Interviewer: A protein surface made largely of loops, with charged side chains beside nonpolar patches, poses a chemical problem: a binder has to cover the greasy parts without stranding polar groups away from water. Our site is such a surface, on a RimJ/RimL family N-acetyltransferase from Actinomadura, and the binder is a 68-residue minibinder.

The target sequence is: MNDVATLPLRTERLLLPAWRDDFAADLAAMTGDPRVARHPGQRPWTRAHAAERHRRALDHWSRHGFGWRAVLDAADATFLGVVSLSWLDDALPGIDDPALEIGWWAVADAWGRGTAPEAAGAVLDEAFTRVRIALVVARCAPANRASERVMRKLAMTRHRAVPGLLVYLARPQSPHFSPPGAR

The starting binder is: MRLVYSTDMLFDSKDAAFKYAKEFVDDWEENGDPDITLTAYFYKHKDPEDPDDPFYSFKIYEKDDDDD

Here is the predicted structure of the unmutated complex.
Amino acid sequence: MNDVATLPLRTERLLLPAWRDDFAADLAAMTGDPRVARHPGQRPWTRAHAAERHRRALDHWSRHGFGWRAVLDAADATFLGVVSLSWLDDALPGIDDPALEIGWWAVADAWGRGTAPEAAGAVLDEAFTRVRIALVVARCAPANRASERVMRKLAMTRHRAVPGLLVYLARPQSPHFSPPGAR
Amino acid sequence: MRLVYSTDMLFDSKDAAFKYAKEFVDDWEENGDPDITLTAYFYKHKDPEDPDDPFYSFKIYEKDDDDD
Repeated sequence: MNDVATLPLRTERLLLPAWRDDFAADLAAMTGDPRVARHPGQRPWTRAHAAERHRRALDHWSRHGFGWRAVLDAADATFLGVVSLSWLDDALPGIDDPALEIGWWAVADAWGRGTAPEAAGAVLDEAFTRVRIALVVARCAPANRASERVMRKLAMTRHRAVPGLLVYLARPQSPHFSPPGAR
Repeated sequence: MRLVYSTDMLFDSKDAAFKYAKEFVDDWEENGDPDITLTAYFYKHKDPEDPDDPFYSFKIYEKDDDDD
């Protein structure tokens, strides 16, 4: 066991392994599904686009020791989606400190089951405990109510208005203020 | 210019990408800082497996002041 970082995260219902080469087909199937291209004129990802993003996800793990995690059903290993964790590259008003960005998407058959907040909650915990970052950002278009609901379920806090975006922040709880035995 | 918004969404045409980006910009003009102007840039991509079926994406940037 040479790399604790790549051990799967576990939740009540989910298993979240580090992104691996054998997830390429699952990614292509999920992102190529027309149901996930919900806006007029939006198209699914091409196989080439999915392959490029798959390679970037593997490279991110090699370079940084964190990244995308697959979301699997813990009972039967069915692929349910992805939670991403990466460096925030964009300039956002009022964010001057180094931050990670978290994102999520799920296969259409997994929608409406609380999968995203459960999986993203585990990845947020990893970001604060193993990666030890002080700030994680999530964002979405204002019309993306589903993603905003996930951000609220994660107890993330609305960042001051960034026009045209909903931006939410998460910070670690200070361990110095946690009551003994209250976890 | 600063990057304000990018998305993993892909579109069948430049017009489709424009309509979606316009919804973002219109929301900004209604609810955002009037001193900040946004500019959308559109990108055409080729699928190596189907080069006759191009697809499109966009990025939205904050325009710099015109002080020069």

What kind of evidence do we have?

Designer: Every structure and every effect on binding here is a model's prediction, presumably reasonable but not measured. Each mutant is compared with the parent sequence, meaning the best design so far.

Interviewer: The first mutant is D8I/L10F/D12L, all in one binder loop. What do the original residues touch?

Designer: That is unknown, because the starting binder cannot be placed reliably on the target. The mutant scores below it and is also unplaced, so contacts offer no explanation. The parent sequence stays.

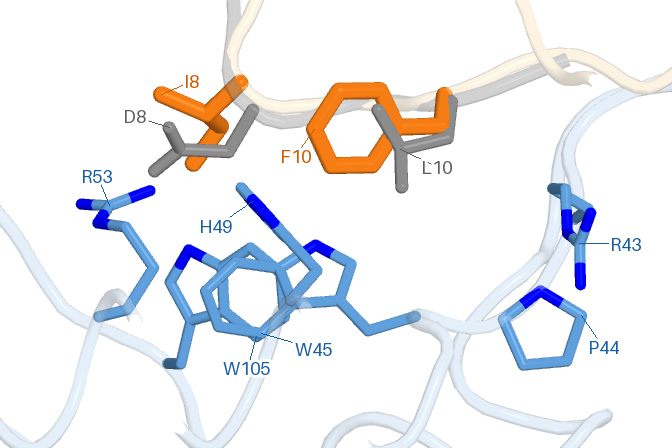
L10F and D8I near target R43, W45, H49 and R53, with old side chains gray, new ones orange and target residues blue. Only one of the repeated predictions is pictured each time, with dashes for its possible hydrogen bonds; the text counts only contacts that most of the models share.

Interviewer: What about D8E alone?

Designer: Again there are no dependable contacts to start from. The swap is predicted to be neutral and is not kept. Glutamate preserves the charge and adds a little reach, but the binder's position remains uncertain.

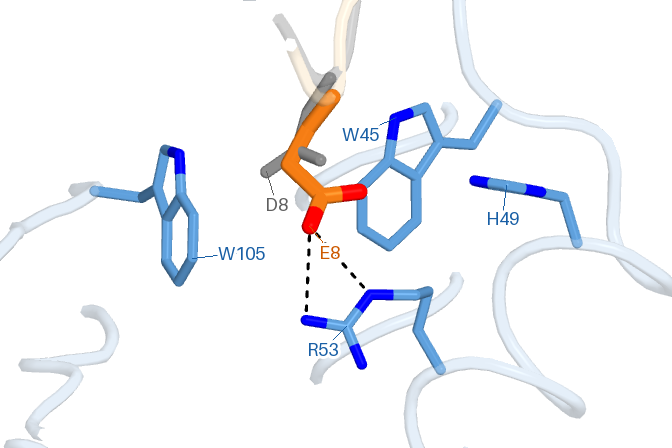
D8E with target W45, H49, R53 and W105.

Interviewer: E62R reverses a charge on the binder's third strand. How does it fare?

Designer: E62 has no known partner, and with arginine there, predicted binding is improved. The binder now takes a definite position, with R62 resting against target A91 and hydrogen bonding to its backbone. That bond may help, or the benefit may come from removing an acid near target D90. This becomes the parent sequence.

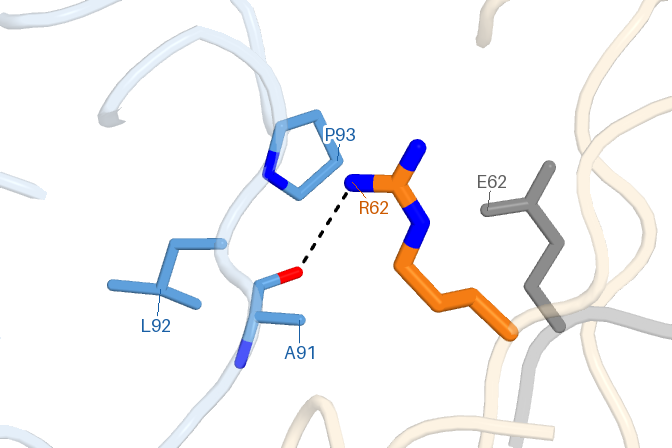
E62R with target A91, L92 and P93.

Interviewer: Now that we can see contacts, what does L10Q change?

Designer: Binder L10 lies against target R43, W45 and H49, and makes a backbone-to-backbone hydrogen bond with R43. Predicted binding is unchanged. Glutamine keeps those contacts and bonds to the backbone of target T46. Binder D8 also gains a hydrogen bond to target H49, and the backbones of binder D53 and P54 bond to target R43. Perhaps these only repay the cost of taking polar groups out of water. The swap is left out.

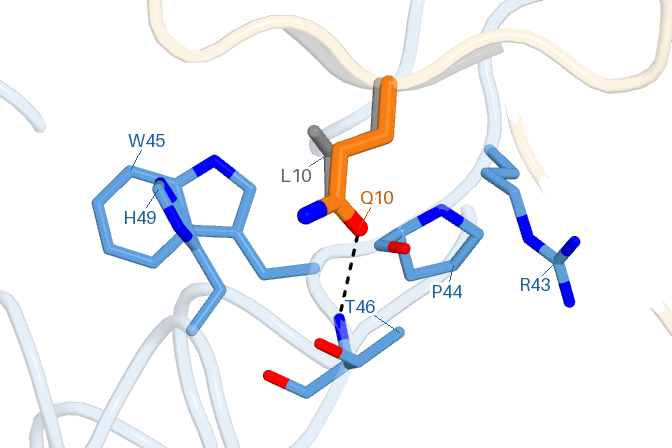
L10Q with target R43, W45, T46 and H49.

Interviewer: What do D8F/Y20T/P48Y replace?

Designer: Binder D8 forms a salt bridge with target R53, leans on target W45 and hydrogen bonds to it through the backbone. Binder Y20 meets target H39, and binder P48 meets target A48. The mutant scores far below the parent sequence, with no reliable placement. Phenylalanine cannot form the salt bridge and threonine is much smaller than tyrosine, but the blame cannot be apportioned.

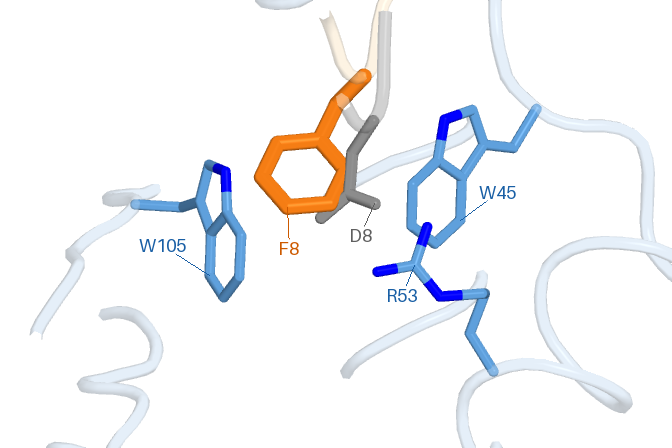
D8F with target W45, R53 and W105.

Interviewer: And D8V/F24L/W28M?

Designer: Besides D8 and its salt bridge, this alters two aromatics on the binder's helix. F24 covers target V162, G164 and L165, while W28 covers target P93, V162 and P163. Predicted affinity decreases, and the docking becomes uncertain. Leucine and methionine may cover that nonpolar patch less well than broad rings do, though the lost charge could matter just as much.

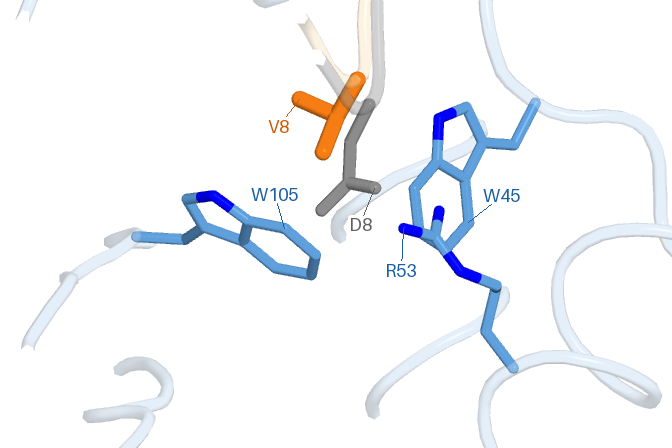
D8V with target W45, R53 and W105.

Interviewer: Where do L3F/N31H/R62S act?

Designer: L3, on the binder's first strand, touches target D90 and pairs backbones with target A91, the residue that binder R62 also holds. Binder N31 contacts target P163. Together the swaps are predicted to be deleterious, and no clear binding position survives. A bulkier residue at 3 might disturb the backbone pairing, and serine lacks arginine's reach, but neither is tested alone.

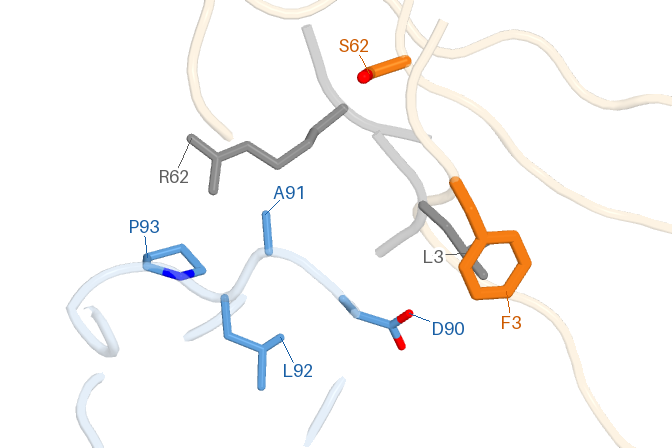
L3F and R62S with target D90, A91, L92 and P93.

Interviewer: How about L10D/E49W/R62L?

Designer: Binder L10 sits against target R43, W45 and H49, binder E49 makes a salt bridge with target R47, and binder R62 bonds to target A91. Predicted binding is much weaker, without a trustworthy model of the complex. Tryptophan gives up the salt bridge, and a short, charged aspartate may suit the face of target W45 poorly. These are suspects only.

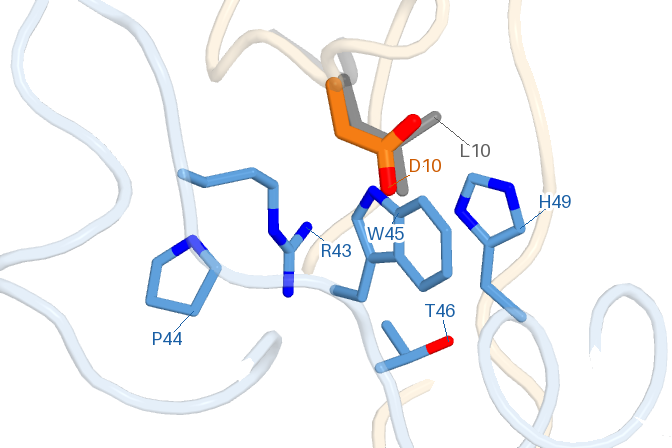
L10D with target R43, W45, T46 and H49.

Interviewer: Y5F/M9Q/L10Y changes the first strand and the loop after it. What happens?

Designer: In the parent sequence, Y5 touches target L165, M9 lies against target H39 and Q42, and L10 occupies its spot by target W45. Predicted binding is reduced, and the binder's placement is again in doubt. Tyrosine may be too bulky at 10, or glutamine may replace methionine's nonpolar contact poorly. There are no new contacts to decide it.

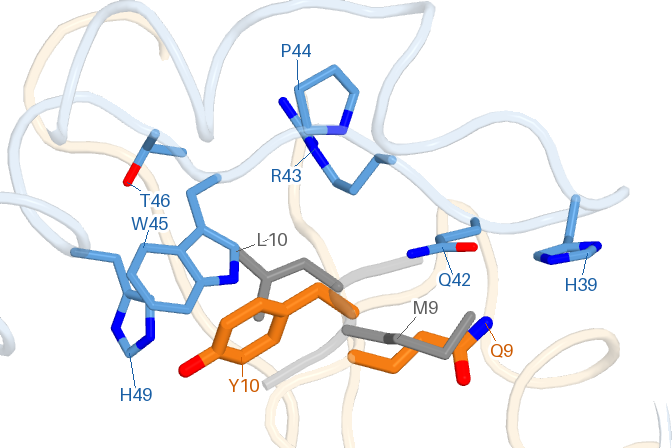
L10Y and M9Q with target H39, Q42, R43, W45 and H49.

Interviewer: What of three neighboring swaps, L10Y/F11Y/D12F?

Designer: Binder L10 and D12 make backbone hydrogen bonds with target R43 and G41, respectively. F11, between them, only grazes target G41, Q42 and R43. Predicted affinity decreases sharply, and the model cannot settle on an arrangement. Three rings in a row may prevent the two backbones from lying close together, although no single swap is shown to be responsible.

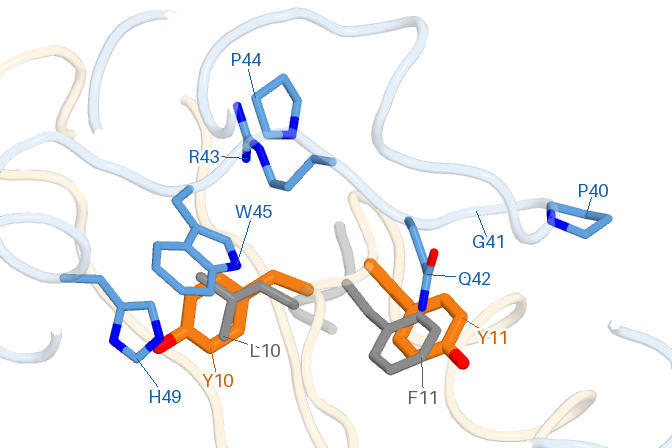
L10Y and F11Y with target G41, Q42, R43, W45 and H49.

Interviewer: What does R62M do by itself?

Designer: It replaces the arginine that contacts target A91 and bonds to its backbone. The mutant scores about level with the parent sequence. Methionine only brushes A91, and the contacts of binder W28 with target P93 and binder N31 with target P163 drop away. So arginine's hydrogen bond appears dispensable, which suggests E62R helps mainly by removing the glutamate. R62 stays.

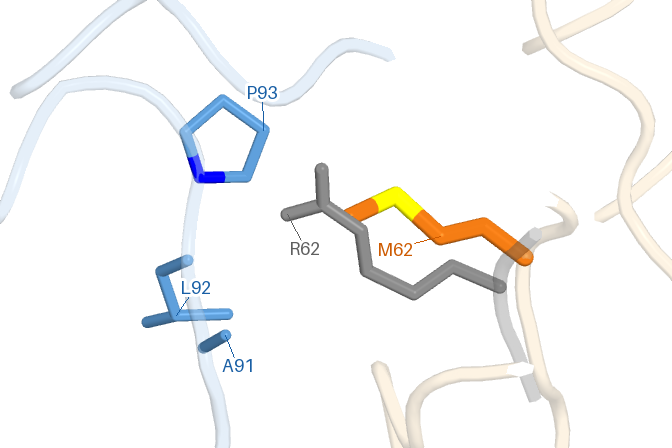
R62M with target A91, L92 and P93.

Interviewer: And V4K/D27E/E49Q?

Designer: Binder V4 hydrogen bonds through its backbone to target R139, binder D27 sits against target G164, and binder E49 pairs with target R47. This combination scores below the parent sequence and cannot be positioned with confidence. Lysine could be repelled by R139, and glutamine cannot keep the salt bridge to R47. The swaps' separate effects are unknown.

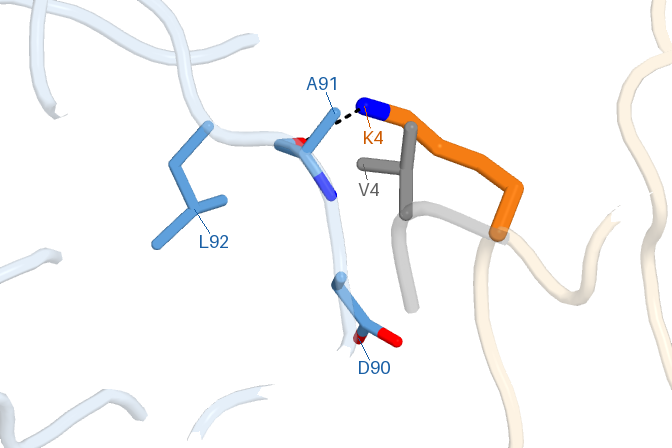
V4K with target D90, A91 and L92.

Interviewer: What happens with D27A alone?

Designer: D27 is on the binder's helix, with target G164 as its contact. Predicted binding is far stronger, and this becomes the parent sequence. The alanine makes only faint contact with target P163 and G164, so the gain probably comes from what is removed. An aspartate there likely gives up water without finding a charged partner. Alanine avoids that cost and also favors a helix.

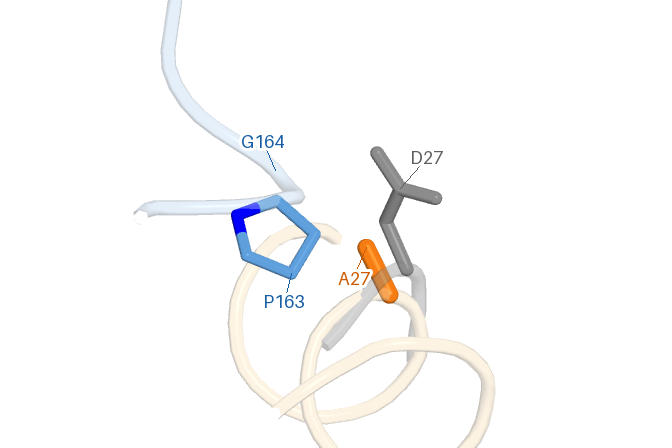
D27A with target P163 and G164.

Interviewer: E49D shortens an acid in a binder loop. Does that matter?

Designer: E49 rests against target R47 and forms a salt bridge with it. The swap is predicted to be neutral. Aspartate loses the close side-chain contact but keeps the bridge, suggesting that either length can deliver the charge. The parent sequence is retained.

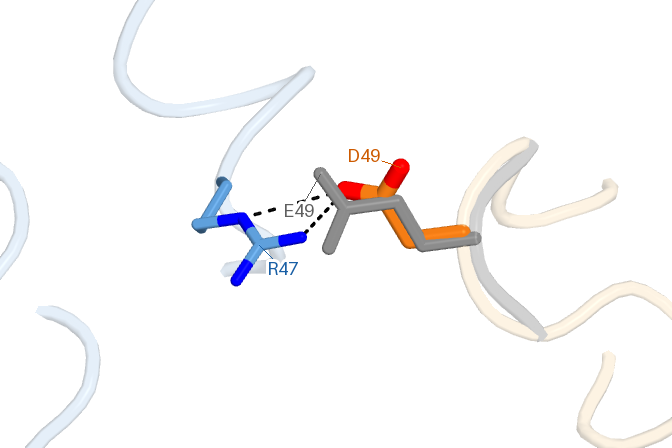
E49D with target R47.

Interviewer: What do you make of L10Q/D12N/Y20F?

Designer: Binder L10 and D12 hold the backbones of target R43 and G41, and binder Y20 touches target H39. Predicted affinity increases, so all three swaps are carried forward. The backbone bonds persist, Q10 adds a hydrogen bond to the backbone of target T46, and N12 adds one to that of G41. F20 touches target A141 as well as H39. Elsewhere, binder D8 bonds to target H49 and sits closer against target R53, and binder D53 gains a backbone bond to target R43.

Amides can donate hydrogen bonds to backbone carbonyls, which aspartate and leucine side chains cannot. Since L10Q alone is predicted to be neutral on an earlier parent sequence, the benefit may lie with the other swaps or the combination.

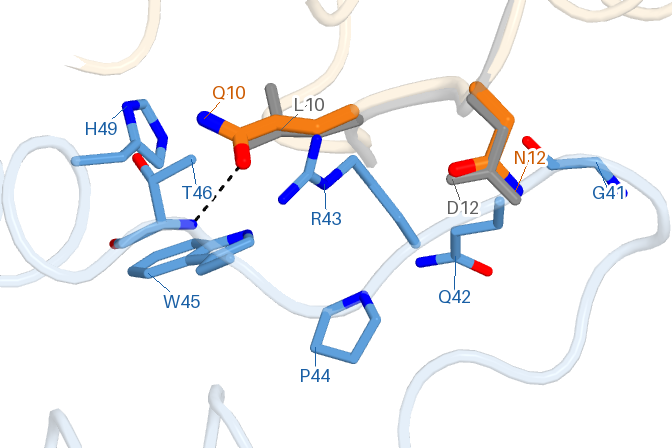
L10Q and D12N with target G41, R43, W45, T46 and H49.

Interviewer: And V4L/E49D/F55Y?

Designer: Binder V4 now contacts target L92 and P93, binder E49 pairs with target R47, and binder F55 lies against target R43 and T46. The mutant scores above the parent sequence and replaces it. L4 touches P93 but not L92, D49 keeps the salt bridge, and Y55 has the same partners as phenylalanine. Binder D47 gains a salt bridge with target R43, which may contribute. The contacts at the swapped positions do not explain the gain.

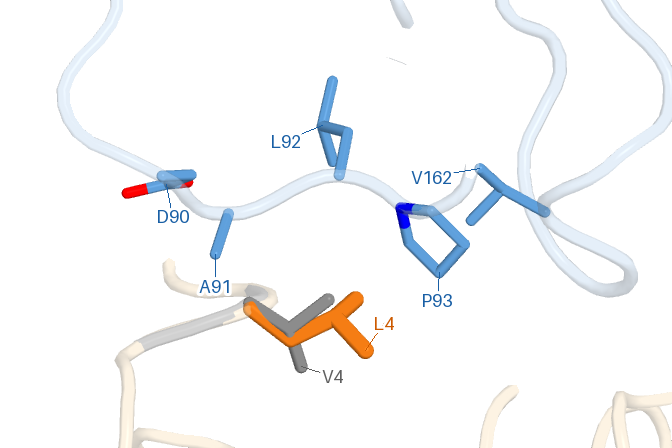
V4L with target A91, L92, P93 and V162.

Interviewer: Which design is best overall?

Designer: That last one, carrying V4L/L10Q/D12N/Y20F/D27A/E49D/F55Y/E62R. It scores far above the start and has a confidently predicted interface.

Its sequence is: MRLLYSTDMQFNSKDAAFKFAKEFVDAWEENGDPDITLTAYFYKHKDPDDPDDPYYSFKIYRKDDDDD

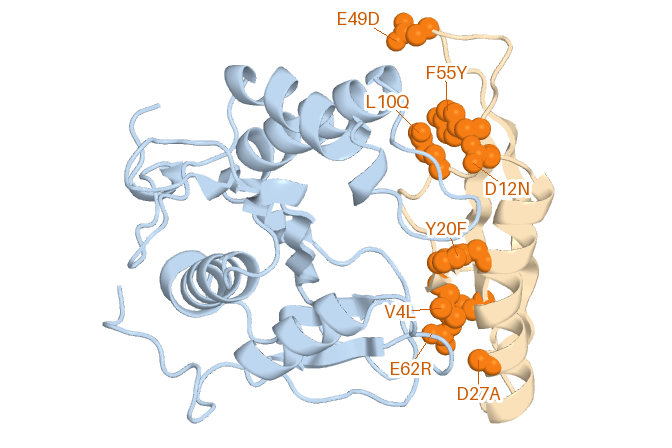
The final complex, with the target pale blue, the binder pale orange and side chains that differ from the start as orange spheres.

Interviewer: So what does this target want from a binder?

Designer: The predictions favor backbone pairing, from binder positions 10 and 12 to target R43 and G41, and from position 3 to target A91. Amides at 10 and 12 fit well. The favored design covers the target's nonpolar patches with L4, Y5, F24 and W28 over P93 and V162 to L165, and with F20 against H39 and A141. Its acids face arginines: binder D8 meets target R53, binder D49 meets target R47, and binder D47 and D53 meet target R43.

The clearest lessons from single swaps are to avoid acids at binder positions 27 and 62. The predictions favor a small alanine at 27, and accept either arginine or methionine at 62. They also argue against crowding the loop from 8 to 12 with bulky hydrophobic residues, removing the acids at 8 and 49, or shrinking the helix aromatics, though that evidence comes only from combined swaps.